Side-chain swaps in a minibinder against an archaeal TerB family protein

The site on this archaeal TerB family tellurite resistance protein poses a mixed chemical problem. Nonpolar side chains lie among aspartates, glutamates and glutamines on its helices and an adjoining loop, so a binder must cover greasy surface while leaving polar groups with partners or water.

Target sequence: MLPDSIDLISDEQKRLYISTLIIICGADGELVREEMAALESAMGQALIHPEGRADLRQTLVNIPKLNPILDRLELTTARLALRDGFIIAACDGDYADEEISILQKIKEKAELSDEVFQQLMEWVQDGWVWHTKGRTIIDVNLLGDDKIHLDSK

Starting binder, 67 residues: MLKRHQVFMILIKVTKGISFKRIAAFREVVGDQEYISKQDLKNLLDYRGIPDDAQQEYFDAYDEEEQ

Structure prediction before any mutation:
């Protein structure tokens, strides 16, 4: 995992950032294993202490509304939430319509263009390719049928 | 002609979502082109195996955006 500066934003903005990611995870139904792993990783990278993590896990039971959170996001936090929202939304290789709708609203709060939106989707795909190549280099195939993520058809 | 991102957003709108394989198909067919013609879109849809009668919705969206 390459270093990131997410831990340098305020504690309030960290909680809003994670809450935004939780909303994306809940957009199309039940939380899947891959999304949960990504959420735990994001909380760890933000250095959220155990009480804060327990509070945030509770929001998985009762997903908060997006608009109140967007109103409180600072511009930098909104941009980080957008970038990492694409990562979480793509955990199973598909962007569902519900996730795209939420990402579009975050993009508007982040004051970014549809060109950036498209670039982030391609960037996430490049990240998956980079990760897969890393496993290929050490001759490890953990996913077996992960070719769906890399197959152009 | 439309810009690359405009065509990309049309694909998402018509399919109500997008997958890594559909993103890969877009990148394979159009590469780094800044502007995408209707013929380029046709080539992409053919590459994806979309039947001709299903392609019309994409062309309608292209025409609407180009207005």
């Amino acid at each position: 995992m390459l270093p990131d500066s997410i831990d340098l934003i305020s504690d309030e903005q960290k909680r809003l950032y994670i809450s935004t990611l939780i909303i994306i995870c809940g957009a199309d139904g039940e939380l899947v294993r891959e999304e949960m792993a990504a959420l735990e990783s994001a909380m760890g990278q933000a250095l959220i202490h155990p009480e804060g993590r327990a509070d945030l896990r509770q929001t998985l039971v009762n997903i908060p509304k997006l608009n109140p959170i967007l109103d409180r996001l600072e511009l930098t936090t909104a941009r980080l939430a957008l970038r990492d929202g694409f990562i979480i939304a793509a955990c199973d290789g598909d962007y569902a319509d519900e996730e795209i709708s939420i990402l579009q609203k975050i993009k508007e709060k982040a004051e970014l263009s549809d060109e950036v939106f498209q670039q982030l989707m391609e960037w996430v795909q490049d990240g998956w390719v980079w990760h897969t190549k890393g496993r290929t280099i050490i001759d490890v195939n953990l996913l077996g049928d992960d070719k769906i993520h890399l197959d152009s058809k | 002609m439309l810009k690359r991102h405009q065509v990309f957003m049309i694909l998402i709108k018509v399919t109500k979502g997008i997958s890594f394989k559909r993103i890969a198909a877009f990148r394979e067919v159009v590469g780094d082109q800044e502007y995408i013609s209707k013929q380029d879109l046709k080539n992409l849809l053919d590459y994806r195996g979309i039947p001709d009668d299903a392609q019309q919705e994409y062309f309608d969206a292209y025409d609407e955006e180009e207005q």

All structures and binding outcomes here are predictions from modelled interfaces, not measurements. Each candidate is made from the baseline, the best design so far, and residues belong to the binder unless marked as the target's.

The first candidate, G17V with A25T, is predicted to be a far poorer binder than the baseline. Loop residue G17 grazes target Y95, D97 and I100, and A25 in helix 2 grazes target S152, but the variant has no reliable placement. Branched valine may suit the loop poorly, although neither swap is tested alone.

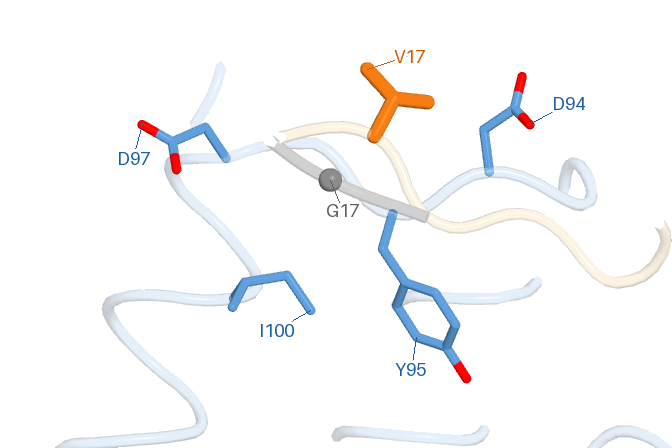
G17V near target D94, Y95, D97 and I100, with the old side chain gray, the new one orange and target residues blue. The close-ups each come from a single predicted structure, whose polar contacts are dashed; the text goes by what most predictions agree on, which may be fewer bonds.

Predicted binding after R4M and R48K is much weaker. In helix 1, R4 forms a salt bridge with target E122, while R48 in helix 3 only brushes target K153. No dependable complex emerges, plausibly because neutral methionine cannot replace the charge pair.

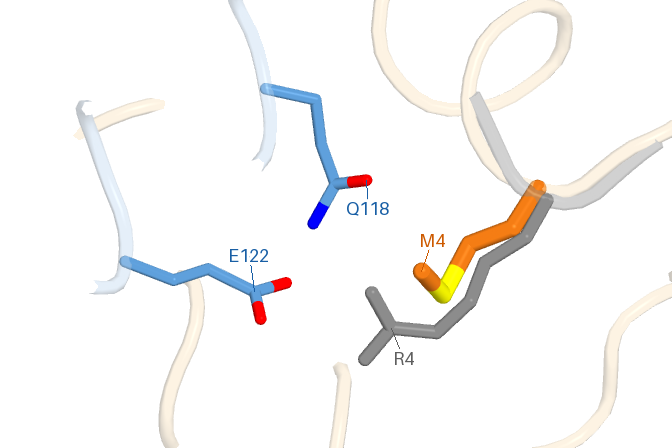
R4M, overlaid on the earlier pose, beside target Q118 and E122.

The computed effect of G17A, S19G, R22E and F26W on binding is a reduction. Around the altered loop, K16 loses target D97 and I18 loses target M121. In helix 2, W26 gains a hydrogen bond to target E122, but E22 sits near the like charge of target D94. Repulsion and loop rearrangement may both contribute.

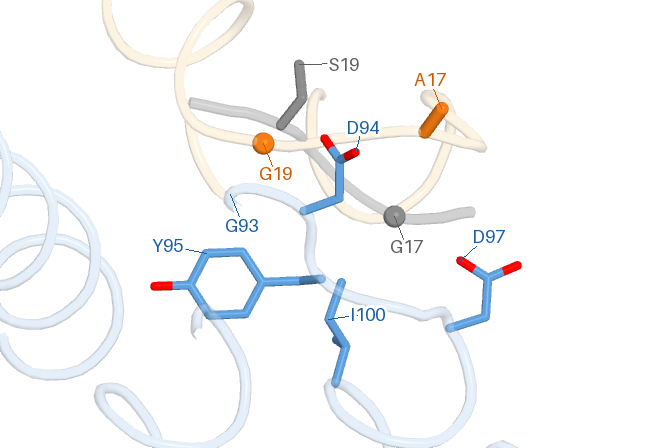
S19G and G17A near target G93, D94, Y95, D97 and I100.

Modelled binding improves after F20I, G49E and D63E, and all three enter the baseline. In helix 2, I20 keeps phenylalanine's contacts with target A90, G93, Q125 and W128 and the backbone hydrogen bond to G93, giving up target V124 and a hydrogen bond to Q125. This nonpolar patch apparently needs no aromatic partner. Loop residue E49 now rests against the oppositely charged target K153, while E63 makes no lasting contact. The credit cannot be divided.

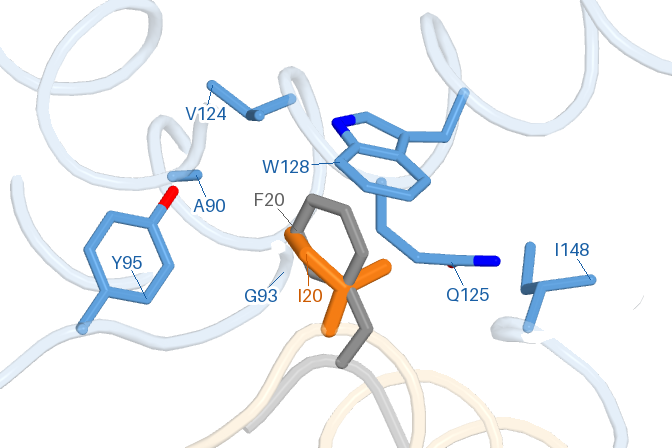
F20I among target A90, G93, V124, Q125 and W128.

Relative to this baseline, H5A, K21N, A25K and Y47V make a poorer predicted binder. Shortening position 5 in helix 1 loses target Q118. In helix 2, N21 trades lysine's packing for hydrogen bonds to the backbone of target K147, I148 and H149. Positions 25 and 47 both leave target S152. Lost packing may outweigh the new bonds.

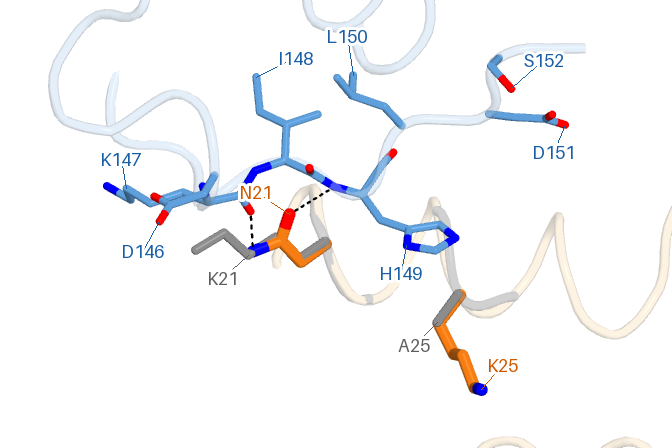
K21N and A25K along target D146 through S152.

Binding after K3E, K16F, R22Q and Y47A is expected to be weaker. Loop position 16 still skims target D97, now without a complementary charge. The other swaps drop faint contacts, while K21 loses target I148 and D151 and R48 loses target K153, suggesting an accumulation of small losses.

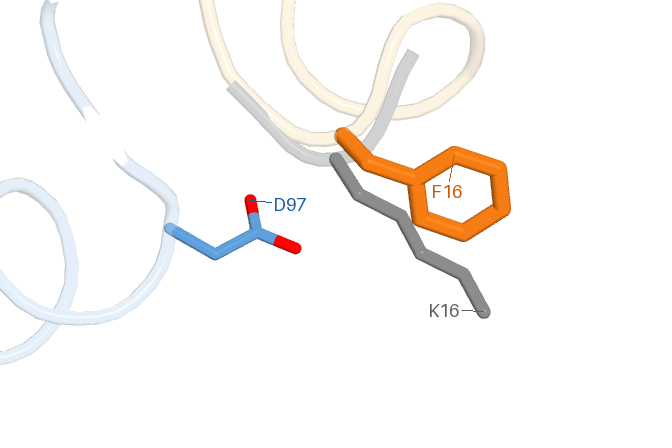
K16F beside target D97.

The predicted effect of F26W and R27K, both in helix 2, is reduced binding. R27 forms salt bridges with target E122 and D126, whereas lysine keeps only the latter. W26 packs against and hydrogen-bonds to target E122, which F8 no longer touches. Arginine's broad guanidinium group may serve these acids better, but tryptophan could share the blame.

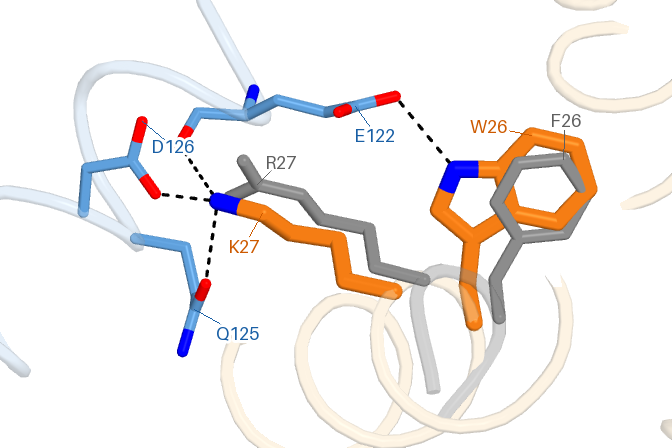
R27K and F26W beside target E122, Q125 and D126.

After R4Q, F8Y, M9H and E49D, computed binding deteriorates sharply, with no trustworthy pose. In the baseline, R4 pairs with target E122, F8 covers target Q118, M121 and E122, M9 grazes target Q104, and E49 meets target K153. Removing a charge from helix 1 while making its nonpolar face more polar is a plausible cause.

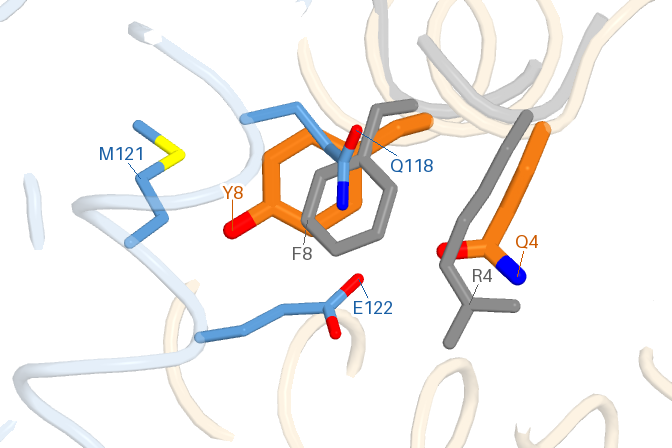
F8Y and R4Q, overlaid on the earlier pose, near target Q118, M121 and E122.

I12Y with R48E gives a roughly equivalent predicted binder, and the baseline stands. In helix 1, Y12 keeps isoleucine's contacts with target I100 and M121, reaches target F117 and hydrogen-bonds to target Q104. Position 48 loses target K153, and K21 loses target I148 and D151, so gains and losses may cancel.

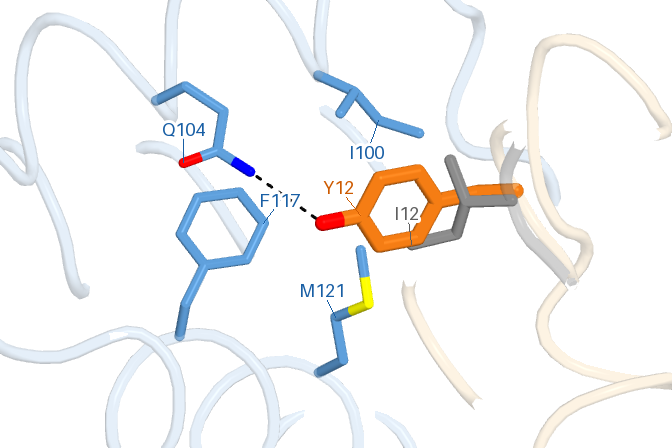
I12Y among target I100, Q104, F117 and M121.

Modelled binding after H5N and R22Q is stronger, and both are carried forward. Like histidine, N5 lies against target D114 and E115, but it adds hydrogen bonds to target Q118 and the D114 backbone. In helix 2, Q22 replaces a glancing contact with target D151 with a hydrogen bond to the target K153 backbone. Amides both donate and accept hydrogen bonds, which may suit these polar edges, though R22Q also appears in an earlier, poorer candidate.

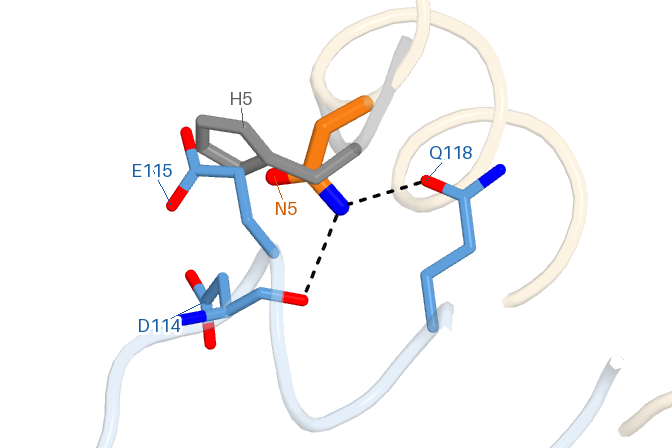
H5N beside target D114, E115 and Q118.

The computed effect of I10L, T15G, Y47V and E65A is an improvement, and this becomes the baseline. These positions, in helices 1, 3 and 4, make no persistent target contact before or after. K16 settles against target D97 again, but the contacts otherwise leave the gain unexplained.

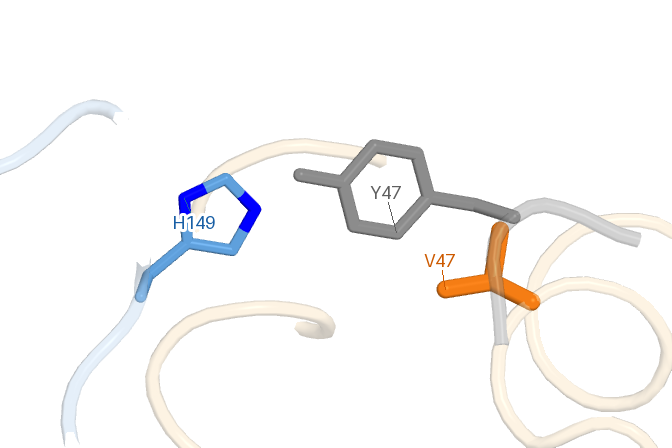
Y47V with target H149.

Predicted binding after N5H, I18N and I23K deteriorates greatly, and the complex cannot be placed with confidence. Loop residue I18 and helix 2 residue I23 both cover target Y95 and M121 in the baseline, and I18 also pairs with the Y95 backbone. Burying an amide and a charge there is probably costly, and N5H removes the hydrogen-bonding asparagine too.

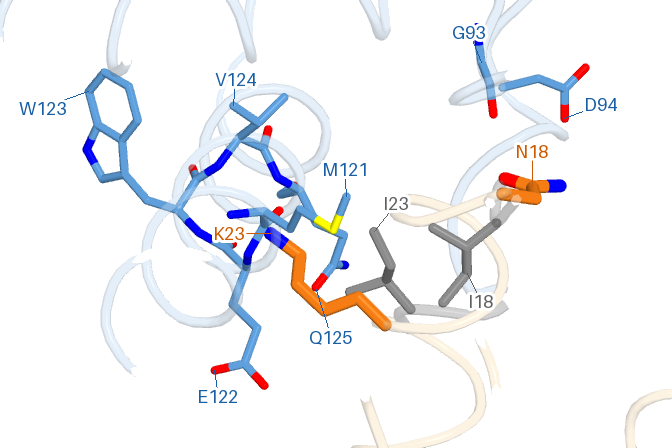
I23K and I18N, overlaid on the earlier pose, near target G93, D94, M121, E122 and Q125.

K16Y, I18V, R27H and E28A make a far poorer binder in the model, with no credible pose. The baseline's K16 meets target D97, and R27 bonds to target E122, Q125 and D126, while E28 has no regular partner. Losing positive charge beside these acids may matter, as may valine's shorter reach toward target Y95 and M121.

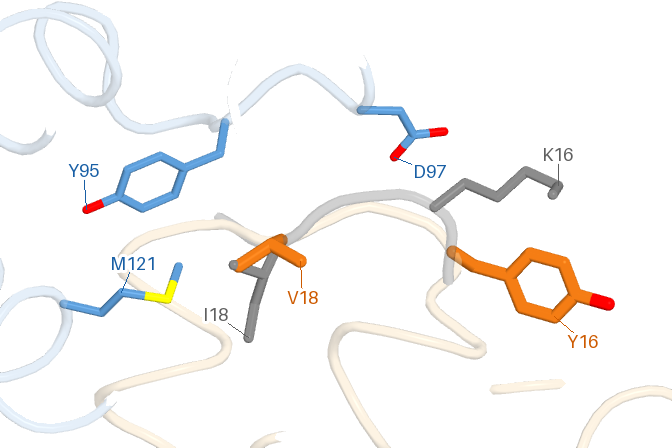
I18V and K16Y near target Y95, D97 and M121.

Binding after M9R, R27K and E28M is predicted to be much weaker. In helix 1, M9 lies against target D114 and F117, and arginine exchanges that packing for a salt bridge to D114. K27 reproduces the current contacts of R27, M28 brushes target D151, and K16 loses target D97. Uncovering target F117 may cost more than an exposed charge pair returns.

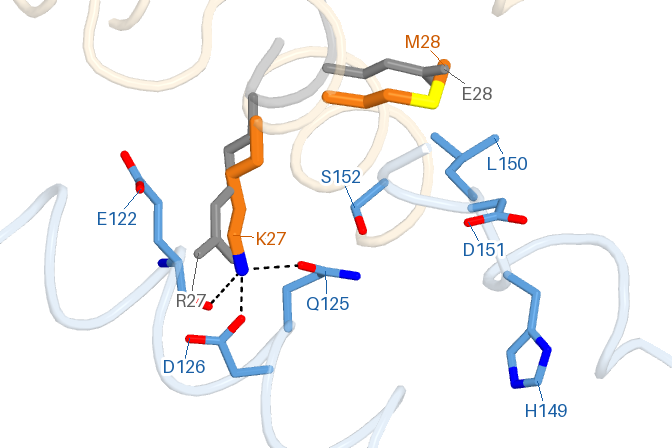
R27K and E28M near target E122, Q125, D126 and D151.

The modelled effect of M9A, I20Y and A24S is a large reduction in binding, leaving the pose uncertain. Alanine lacks methionine's reach toward target F117, and serine adds a hydroxyl where A24, in helix 2, meets target Q125. Since phenylalanine fits at position 20, any penalty from tyrosine near target A90 and W128 more likely reflects its hydroxyl than its ring.

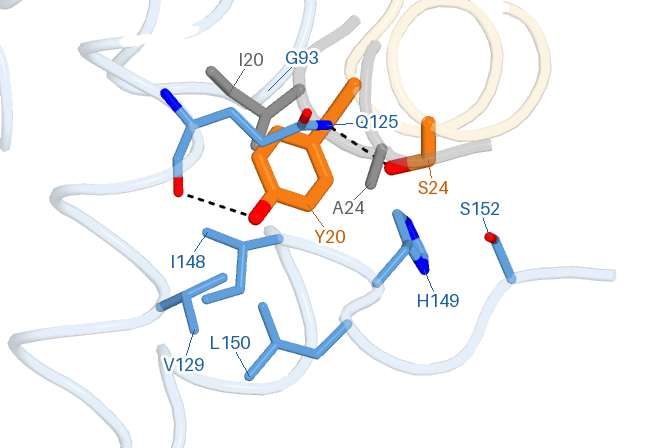
I20Y and A24S near target G93, Q125, V129 and I148.

Computed binding deteriorates after N5L, I12L and A24Q. L5 still touches target D114, E115 and Q118 but lacks asparagine's hydrogen bonds. L12 keeps target M121 and loses target I100, while Q24 stays against target Q125. These losses appear to outweigh a restored salt bridge between R27 and target E122.

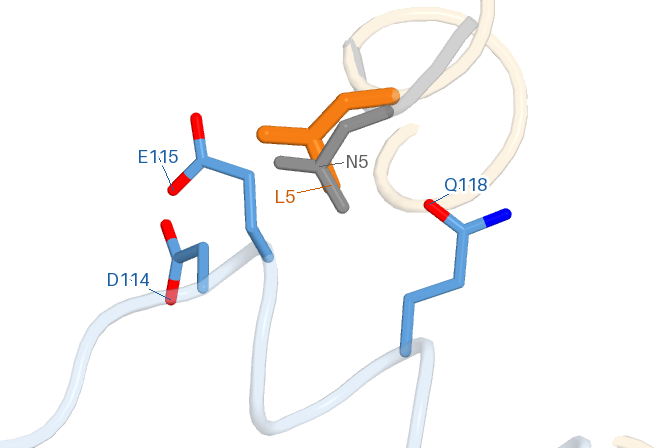
N5L beside target D114, E115 and Q118.

The best design overall carries H5N, I10L, T15G, F20I, R22Q, Y47V, G49E, D63E and E65A. Its interface is confidently modelled, and it is predicted to bind far better than the starting design.

Final sequence: MLKRNQVFMLLIKVGKGISIKQIAAFREVVGDQEYISKQDLKNLLDVREIPDDAQQEYFDAYEEAEQ

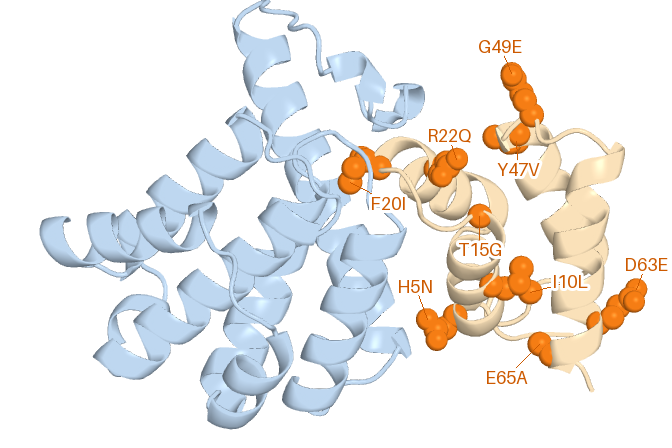
The final complex, with the target pale blue, the binder pale orange and side chains that differ from the start as orange spheres.

The predictions favor a nonpolar core on the binder, although grouped swaps make each positional preference an inference. F8, M9 and I12 together cover target I100, F117 and M121, I18 and I23 cover target Y95 and M121, and I20 sits against target A90 and W128. Backbone hydrogen bonds from I18 and I20 hold the target loop at Y95 and G93. Position 12 appears to have room for tyrosine.

Around this core, the predictions favor positive side chains facing acids, with R4 at target E122, K16 at target D97 and R27 at target D126, along with a small amide at position 5 and glycine at 17. They generally disfavor candidates that shorten core side chains or make them polar or charged, remove either arginine, or place an acid beside target D94, even when a new hydrogen bond or salt bridge comes in exchange.